Side-chain changes in a minibinder against a SMODS and SLOG-associating effector

The target was the SMODS and SLOG-associating 2TM effector domain-containing protein from Actinomycetes.

Target sequence: MNLPWGTLISTASGVAATILGILVGTLAGRRNESGQWIRDRKIAAYERLLQSFGAVEIGMRHAYWEQREPEGIDWEEWNAALVSVSLVADTDVGIAAEQLSSFVGEFSAFPFGEPKDMAMLRQIHTKLDAAQREFVNAARRSIHASDTKQVPWRLGGPPPWGELEEIHQRDNHIGRIIP

Starting binder sequence: SREEKLDRLLDAMLRANKRIMARGYPPGDVEKPERYIVKVQAAVAGDATDEQIEEWERAIDAI

Predicted structure:
């Protein structure tokens, strides 16, 4: 049984775009042109960061799962997205982006060529998941200007941790049983 | 308009960041990009004149 990591990750990218669409739709009724300019720049920056984060995360997870060094990750775009947020974002959003960036950096330092350490993967999975949720919630507060209820879950991204463990165990048994 | 000037300023800063990522900083200019990020943030917050925005765009493009 093969659940290709790339297929699972591809689904996550579509959901990230949906989350951004919800944010934009919520703002559709505002008419202040001055306030609209800054809000539109914030939305663009936040969308850019979330899109780049998805691509970077998928690239690193795929490489780690396959026990190879990451290839084709657009680190230049990741940096540009972080800068774009830093230029327009509220303080709270900037702090959340910095935390997300810190965990991306932590993941990038993993020993990708070695066998998967599922405890390490679980740890970074949890950190990235929480940091992404926090960034999305900070971004929603920034754009809505009102106190918005927190979203307690992440839409999109990798499968739930239990499913990842099952995939890992099946892959391990297949390798041991089929010489 | 002021918004068009601000858009050009944002674009200039992003272009400068790409050059810095690709080439590194000239000697003695290590703090220069950071200072302009702060200026761009101030411009976005409404704390810059149109003339300053234009001046900063030119300076950033020279980085």

All structures and outcomes below were predicted by computation, and none was checked by experiment.

1. The first substitution, V44S, replaced a valine in the binder's second helix that rested against the target's Trp37 and Ile38. The binder ended up with far worse predicted binding, so the starting design remained the running best. Serine kept the Trp37 contact and hydrogen-bonded to the backbone of target Leu87, but the binder shifted and its Ile37 left Leu87. The new bond apparently did not repay the loss of nonpolar packing.

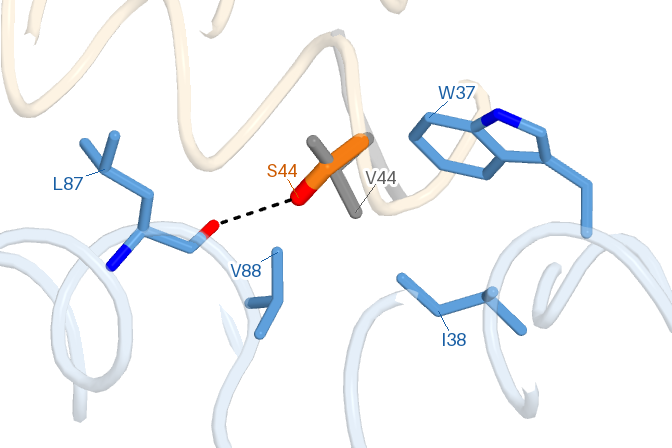
V44S near target Trp37, Ile38 and Leu87, with the old binder overlaid on the new pose, the old side chain gray, the new one orange and target residues blue. These views use one predicted model apiece and draw its polar contacts as dashes; the text goes by what most predictions agree on, which may be fewer bonds.

2. L10M changed a leucine in the first helix that lay against target Trp37, Arg41, Leu87 and Val88. With this substitution, predicted affinity increased, and the variant became the running best. The binder repositioned, with methionine touching the same residues except Val88. A flexible, unbranched chain may have fitted this largely nonpolar patch more comfortably.

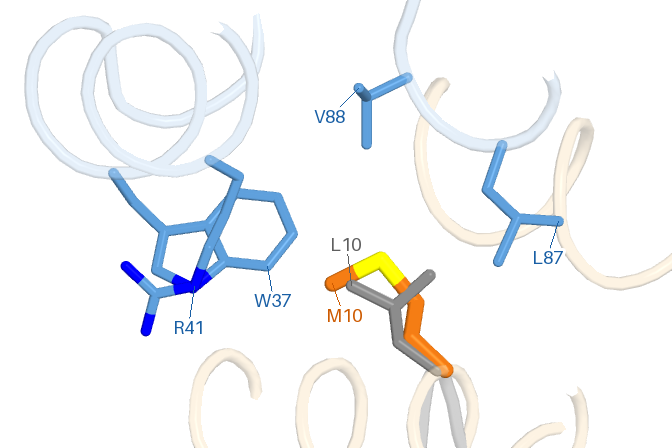
L10M among target Trp37, Arg41, Leu87 and Val88, with the old binder overlaid on the new pose.

3. E3K/D7W/V44R altered three binder residues that all touched target Trp37; Asp7 also hydrogen-bonded to it and formed a salt bridge with target Arg41. The predicted change in binding was a large decrease, and the set was dropped. No reliable bound structure emerged. Removing the salt bridge and adding positive charge near Arg41 could both have hurt, but their effects could not be separated.

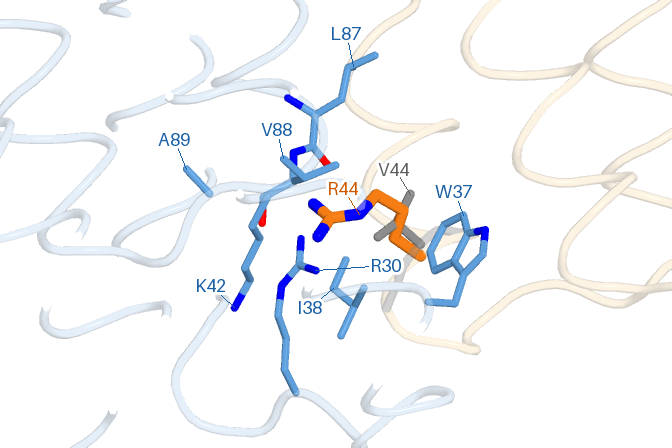
V44R overlaid on the earlier pose, near target Trp37, Ile38 and Leu87.

4. L14R/N17S/A22R fell along the binder's first helix. Leu14 had contacted target Val83 and Ser84, Asn17 had touched Val83 and hydrogen-bonded to Asn79, and Ala22 had no regular partner. Introducing the trio improved predicted binding, and it joined Met10 in the running best. In a shifted pose, Arg22 formed a salt bridge with target Glu76, while Ser17 touched Val83 and made a backbone hydrogen bond with Asn79. Arg14 lay against target Ala80 and Arg48, despite sharing the latter's charge. Binder Lys18 also gained a salt bridge with target Glu77, and binder Met21 reached Glu76. Charge pairing with these glutamates plausibly helped, though no substitution was tested alone.

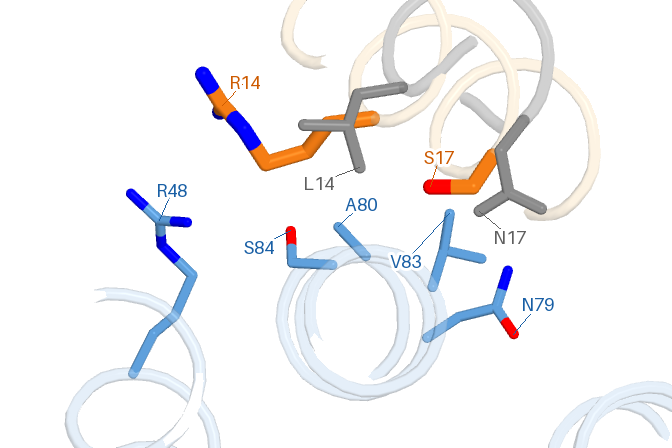
L14R/N17S beside target Arg48, Asn79, Ala80, Val83 and Ser84.

5. M10F exchanged the methionine that sat against target Trp37, Arg41 and Leu87. Afterward, the binder was predicted to bind much more loosely, so Met10 stayed. Phenylalanine kept those partners and added Val88, while binder Arg14 left target Ala80 for bonds with Glu77 and Ser84. The contacts did not explain the loss, but a rigid ring may have been harder to accommodate than methionine or leucine.

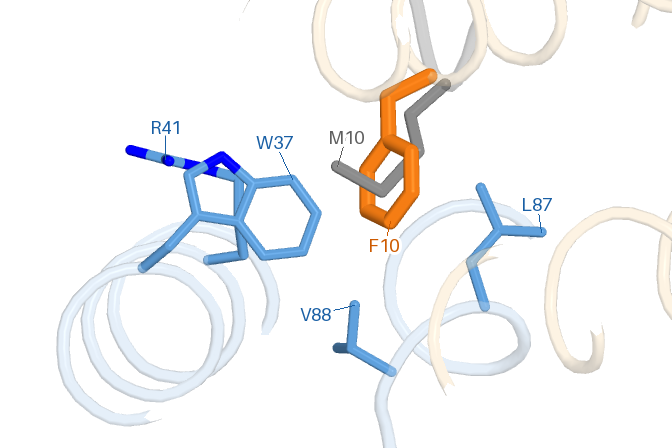
M10F among target Trp37, Arg41, Leu87 and Val88.

6. R14W removed the binder arginine lying against target Arg48 and Ala80. The prediction pointed to a loss of affinity, and Arg14 was retained. Tryptophan touched the same two residues, and the pose moved, bringing binder Ile37 onto target Val83. Relieving the like-charge pairing was evidently not enough; perhaps this site suited a flexible, polar-tipped chain better than a bulky ring.

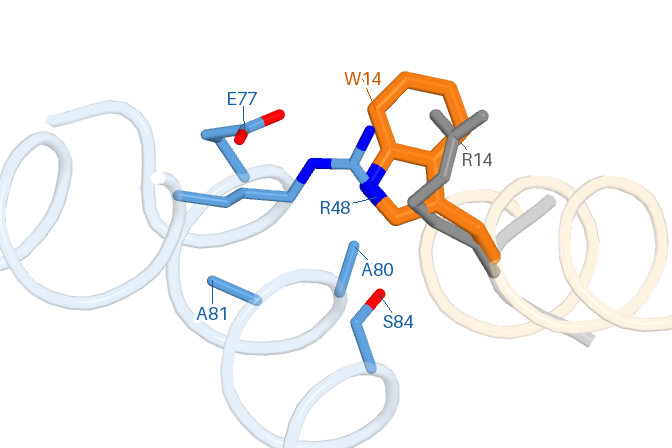
R14W beside target Arg48, Glu77, Ala80 and Ser84.

7. Q41Y/V44A changed two residues in the binder's second helix. Gln41 had hydrogen-bonded to the backbone of target Ser86 and touched Leu87, while Val44 now only grazed Trp37, Ile38 and Leu87. The binder ended up far worse in predicted binding, and neither change was kept. The complex could not be modelled with confidence. Losing the glutamine's hydrogen bond was one possible cause, alongside the smaller side chain at position 44.

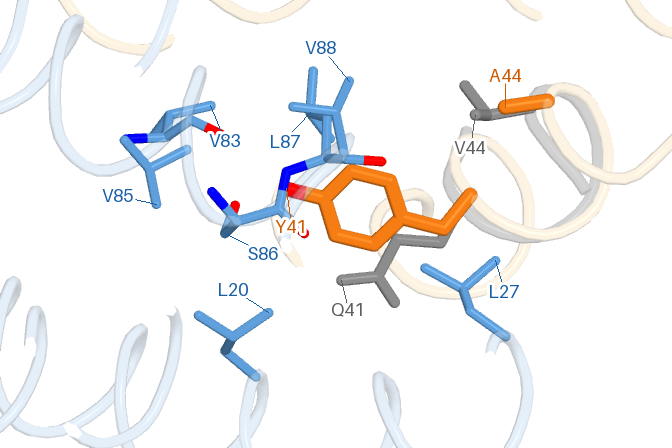
Q41Y/V44A overlaid on the earlier pose, near target Ser86, Leu87 and Val88.

8. L6Y/V44P replaced binder Leu6, which leaned on target Trp37, and the same lightly engaged Val44. With this pair, expected affinity fell sharply, leaving the running best unchanged. The binder's placement was too uncertain to read contacts from. Proline lacks the backbone NH that a helix needs and may have distorted the second helix, although the larger tyrosine could also have contributed.

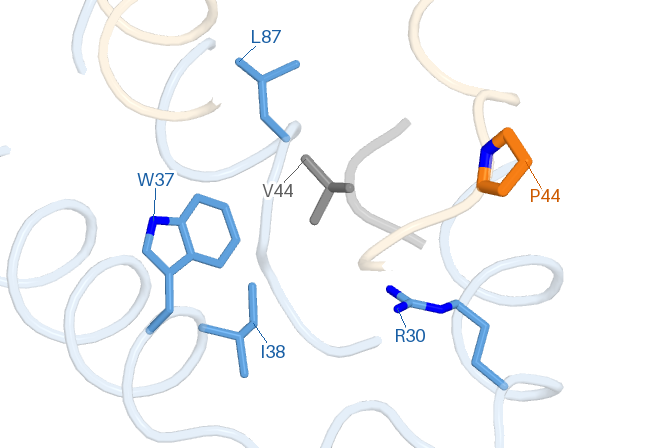
V44P overlaid on the earlier pose, near target Trp37, Ile38 and Leu87.

9. In K18N/P33F, binder Lys18 had touched target Glu76 and Ala80 and formed a salt bridge with Glu77, whereas Pro33, in the second helix, had no lasting contact. The computed change in binding was an increase, and both substitutions entered the running best. Asn18 hydrogen-bonded to target Asn79 and the backbone of Glu76, and Phe33 settled against Val83. As the pose adjusted, binder Arg14 traded its packing against Arg48 for Val83 and a hydrogen bond to Ser84, while binder Ser17 left Val83 and hydrogen-bonded to Asn79. The new hydrogen bonds and nonpolar cover together seemed to outweigh the lost salt bridge.

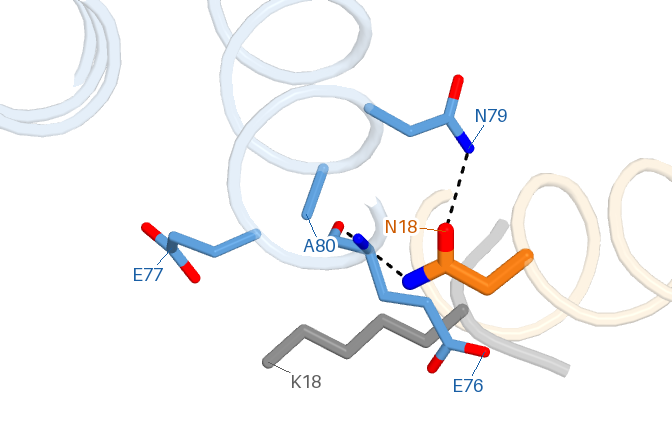
K18N beside target Glu76, Glu77, Asn79 and Ala80.

10. A42G removed the methyl group from a second-helix binder residue with no consistent target contact. Introducing it left predicted binding about the same, and it was not carried forward. Glycine brushed target Arg30, binder Gln41 gained a backbone hydrogen bond with that arginine, and binder Phe33 reached target Ile19. These additions apparently mattered little, or were offset by glycine's weak preference for helices.

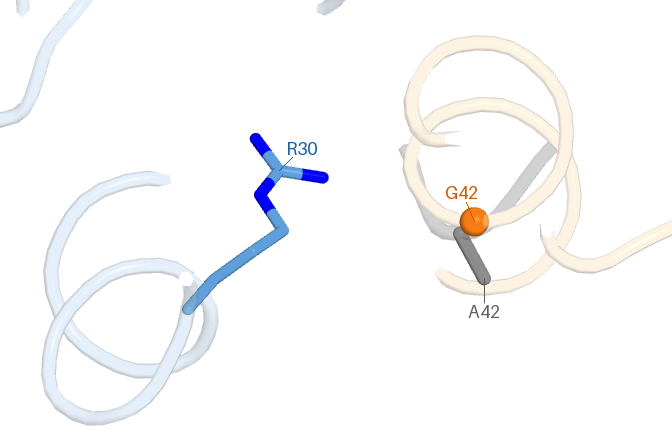
A42G near target Arg30.

11. N18Y replaced the binder asparagine that hydrogen-bonded to target Asn79 and the Glu76 backbone. After this substitution, the binder was expected to bind far more loosely, so Asn18 stayed. Tyrosine lay against Glu76 and Ala80 but made neither hydrogen bond, and binder Arg14 lost touch with target Val83. This single change suggested that a compact amide served the site much better than a large ring.

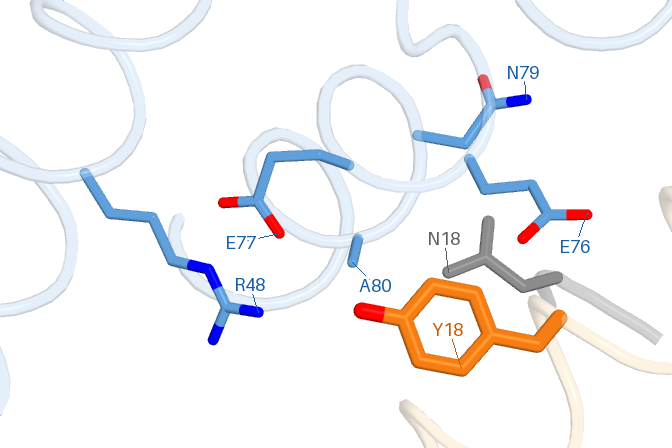
N18Y beside target Glu76, Asn79 and Ala80.

12. S17E/N18H/I37D altered binder Ser17 and Asn18, both hydrogen-bonded to target Asn79, and binder Ile37, which now rested on target Ile22. The prediction signalled a large affinity loss, and the set was discarded. No dependable bound arrangement was found. The changes may have disrupted the hydrogen bonds and put a charge against a nonpolar surface, but the blame could not be divided.

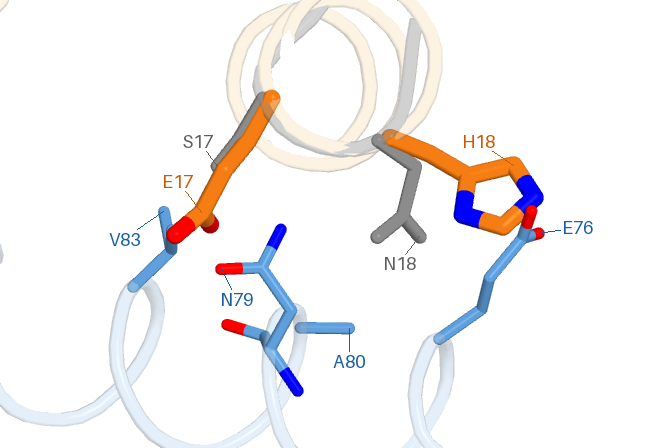
S17E/N18H overlaid on the earlier pose, near target Glu76, Asn79 and Val83.

13. R14I/N18S/A42F replaced binder Arg14, which touched target Ala80 and Val83 and hydrogen-bonded to Ser84, along with the doubly hydrogen-bonded Asn18 and the unengaged Ala42. The binder ended up with much poorer predicted binding, and the running best stood. Ile14 contacted Ala80, Val83 and Ser84, Ser18 touched Glu76, and Phe42 skimmed target Val24. Binder Glu3 gained a hydrogen bond to target Ser34, while binder Arg22 lost its packing against Glu76. The hydrogen bonds from positions 14 and 18 were gone, which probably contributed to the decline.

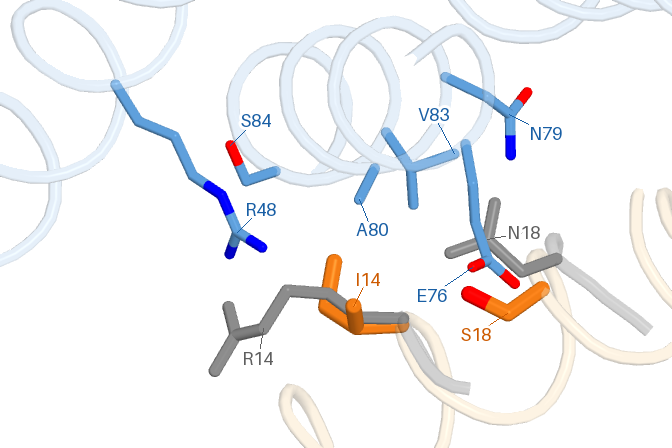
R14I/N18S beside target Glu76, Asn79, Ala80, Val83 and Ser84.

14. A42T/V44A/D47N changed binder Val44, then resting on target Trp37, and two residues without stable contacts, Ala42 and the loop residue Asp47. With these substitutions, predicted affinity decreased, and none was kept. Ala44 still touched Trp37, Thr42 found no steady partner, and Asn47 just reached target Arg30 and Asn32. Binder Met10 exchanged target Arg41 for Val88. Thinner packing at position 44 was a plausible cause, as was removing a negative charge near Arg30.

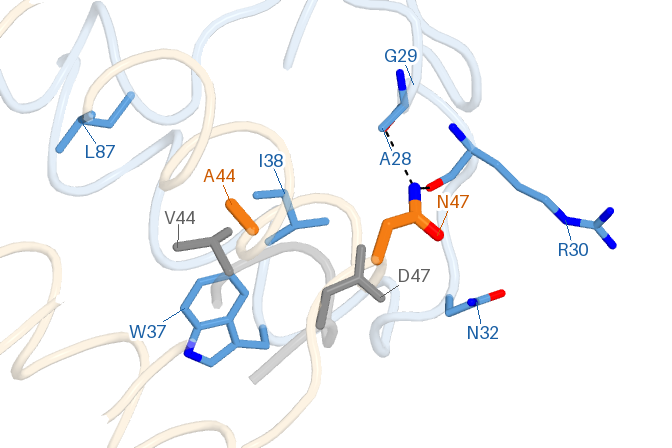
V44A/D47N near target Arg30, Asn32, Trp37 and Ile38.

15. Y25D replaced a tyrosine in the loop between the binder's helices that lay on target Leu8 and Ala12. Computed binding showed essentially no change, and Tyr25 was retained. Aspartate touched target Thr11 and Val15 instead. Tolerance of such different side chains suggested that this position contributed little.

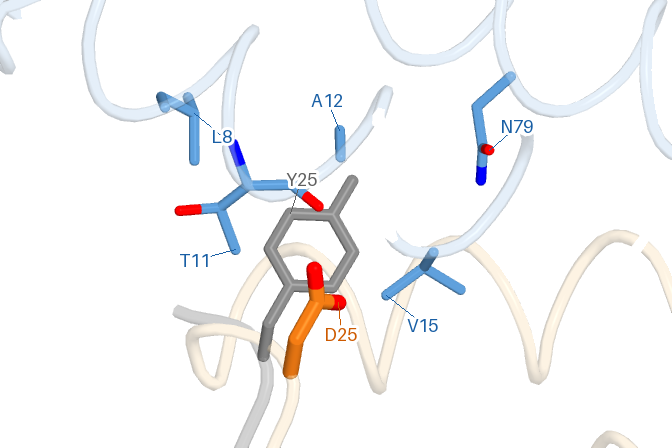
Y25D near target Leu8, Thr11, Ala12 and Val15.

The best design overall came from step 9 and carried L10M/L14R/N17S/K18N/A22R/P33F. It had a confidently modelled interface and was predicted to bind far better than the start.

Final binder sequence: SREEKLDRLMDAMRRASNRIMRRGYPPGDVEKFERYIVKVQAAVAGDATDEQIEEWERAIDAI

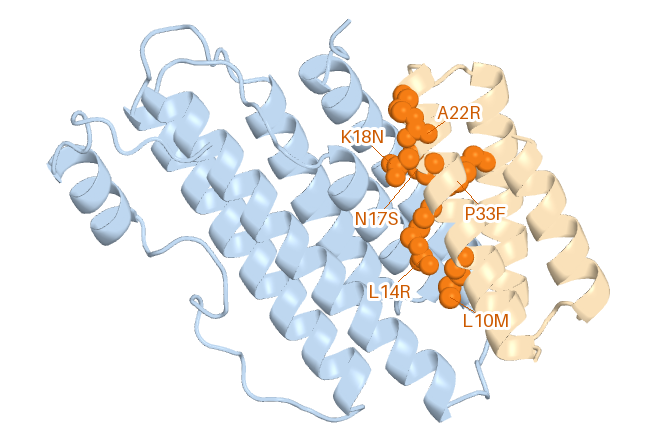
The final complex, with the target pale blue, the binder pale orange and side chains that differed from the start shown as orange spheres.

Against the target's Trp37 and Leu87, the predictions favored moderately sized nonpolar side chains: methionine at binder position 10 and valine at 44, accompanied by Leu6, Met13 and Val40. The favored design also kept binder Asp7 paired with target Arg41, Gln41 bonded to the target's Ser86 backbone, and Ile37 against target Ile22, although these were changed only in combinations.

Along the target helix running from Glu76 to Ser84, the predictions favored polar partners: a compact amide at binder position 18, serine at 17, and arginines at 14 and 22, with Phe33 covering target Val83. Support was most direct for Asn18 and Arg14, since the others were never tested singly. Binder positions 25 and 42 each tolerated a substitution without predicted gain. The predictions argued against aromatic rings at binder positions 10, 14 and 18, and against replacing Val44, as every variant that did so fared worse.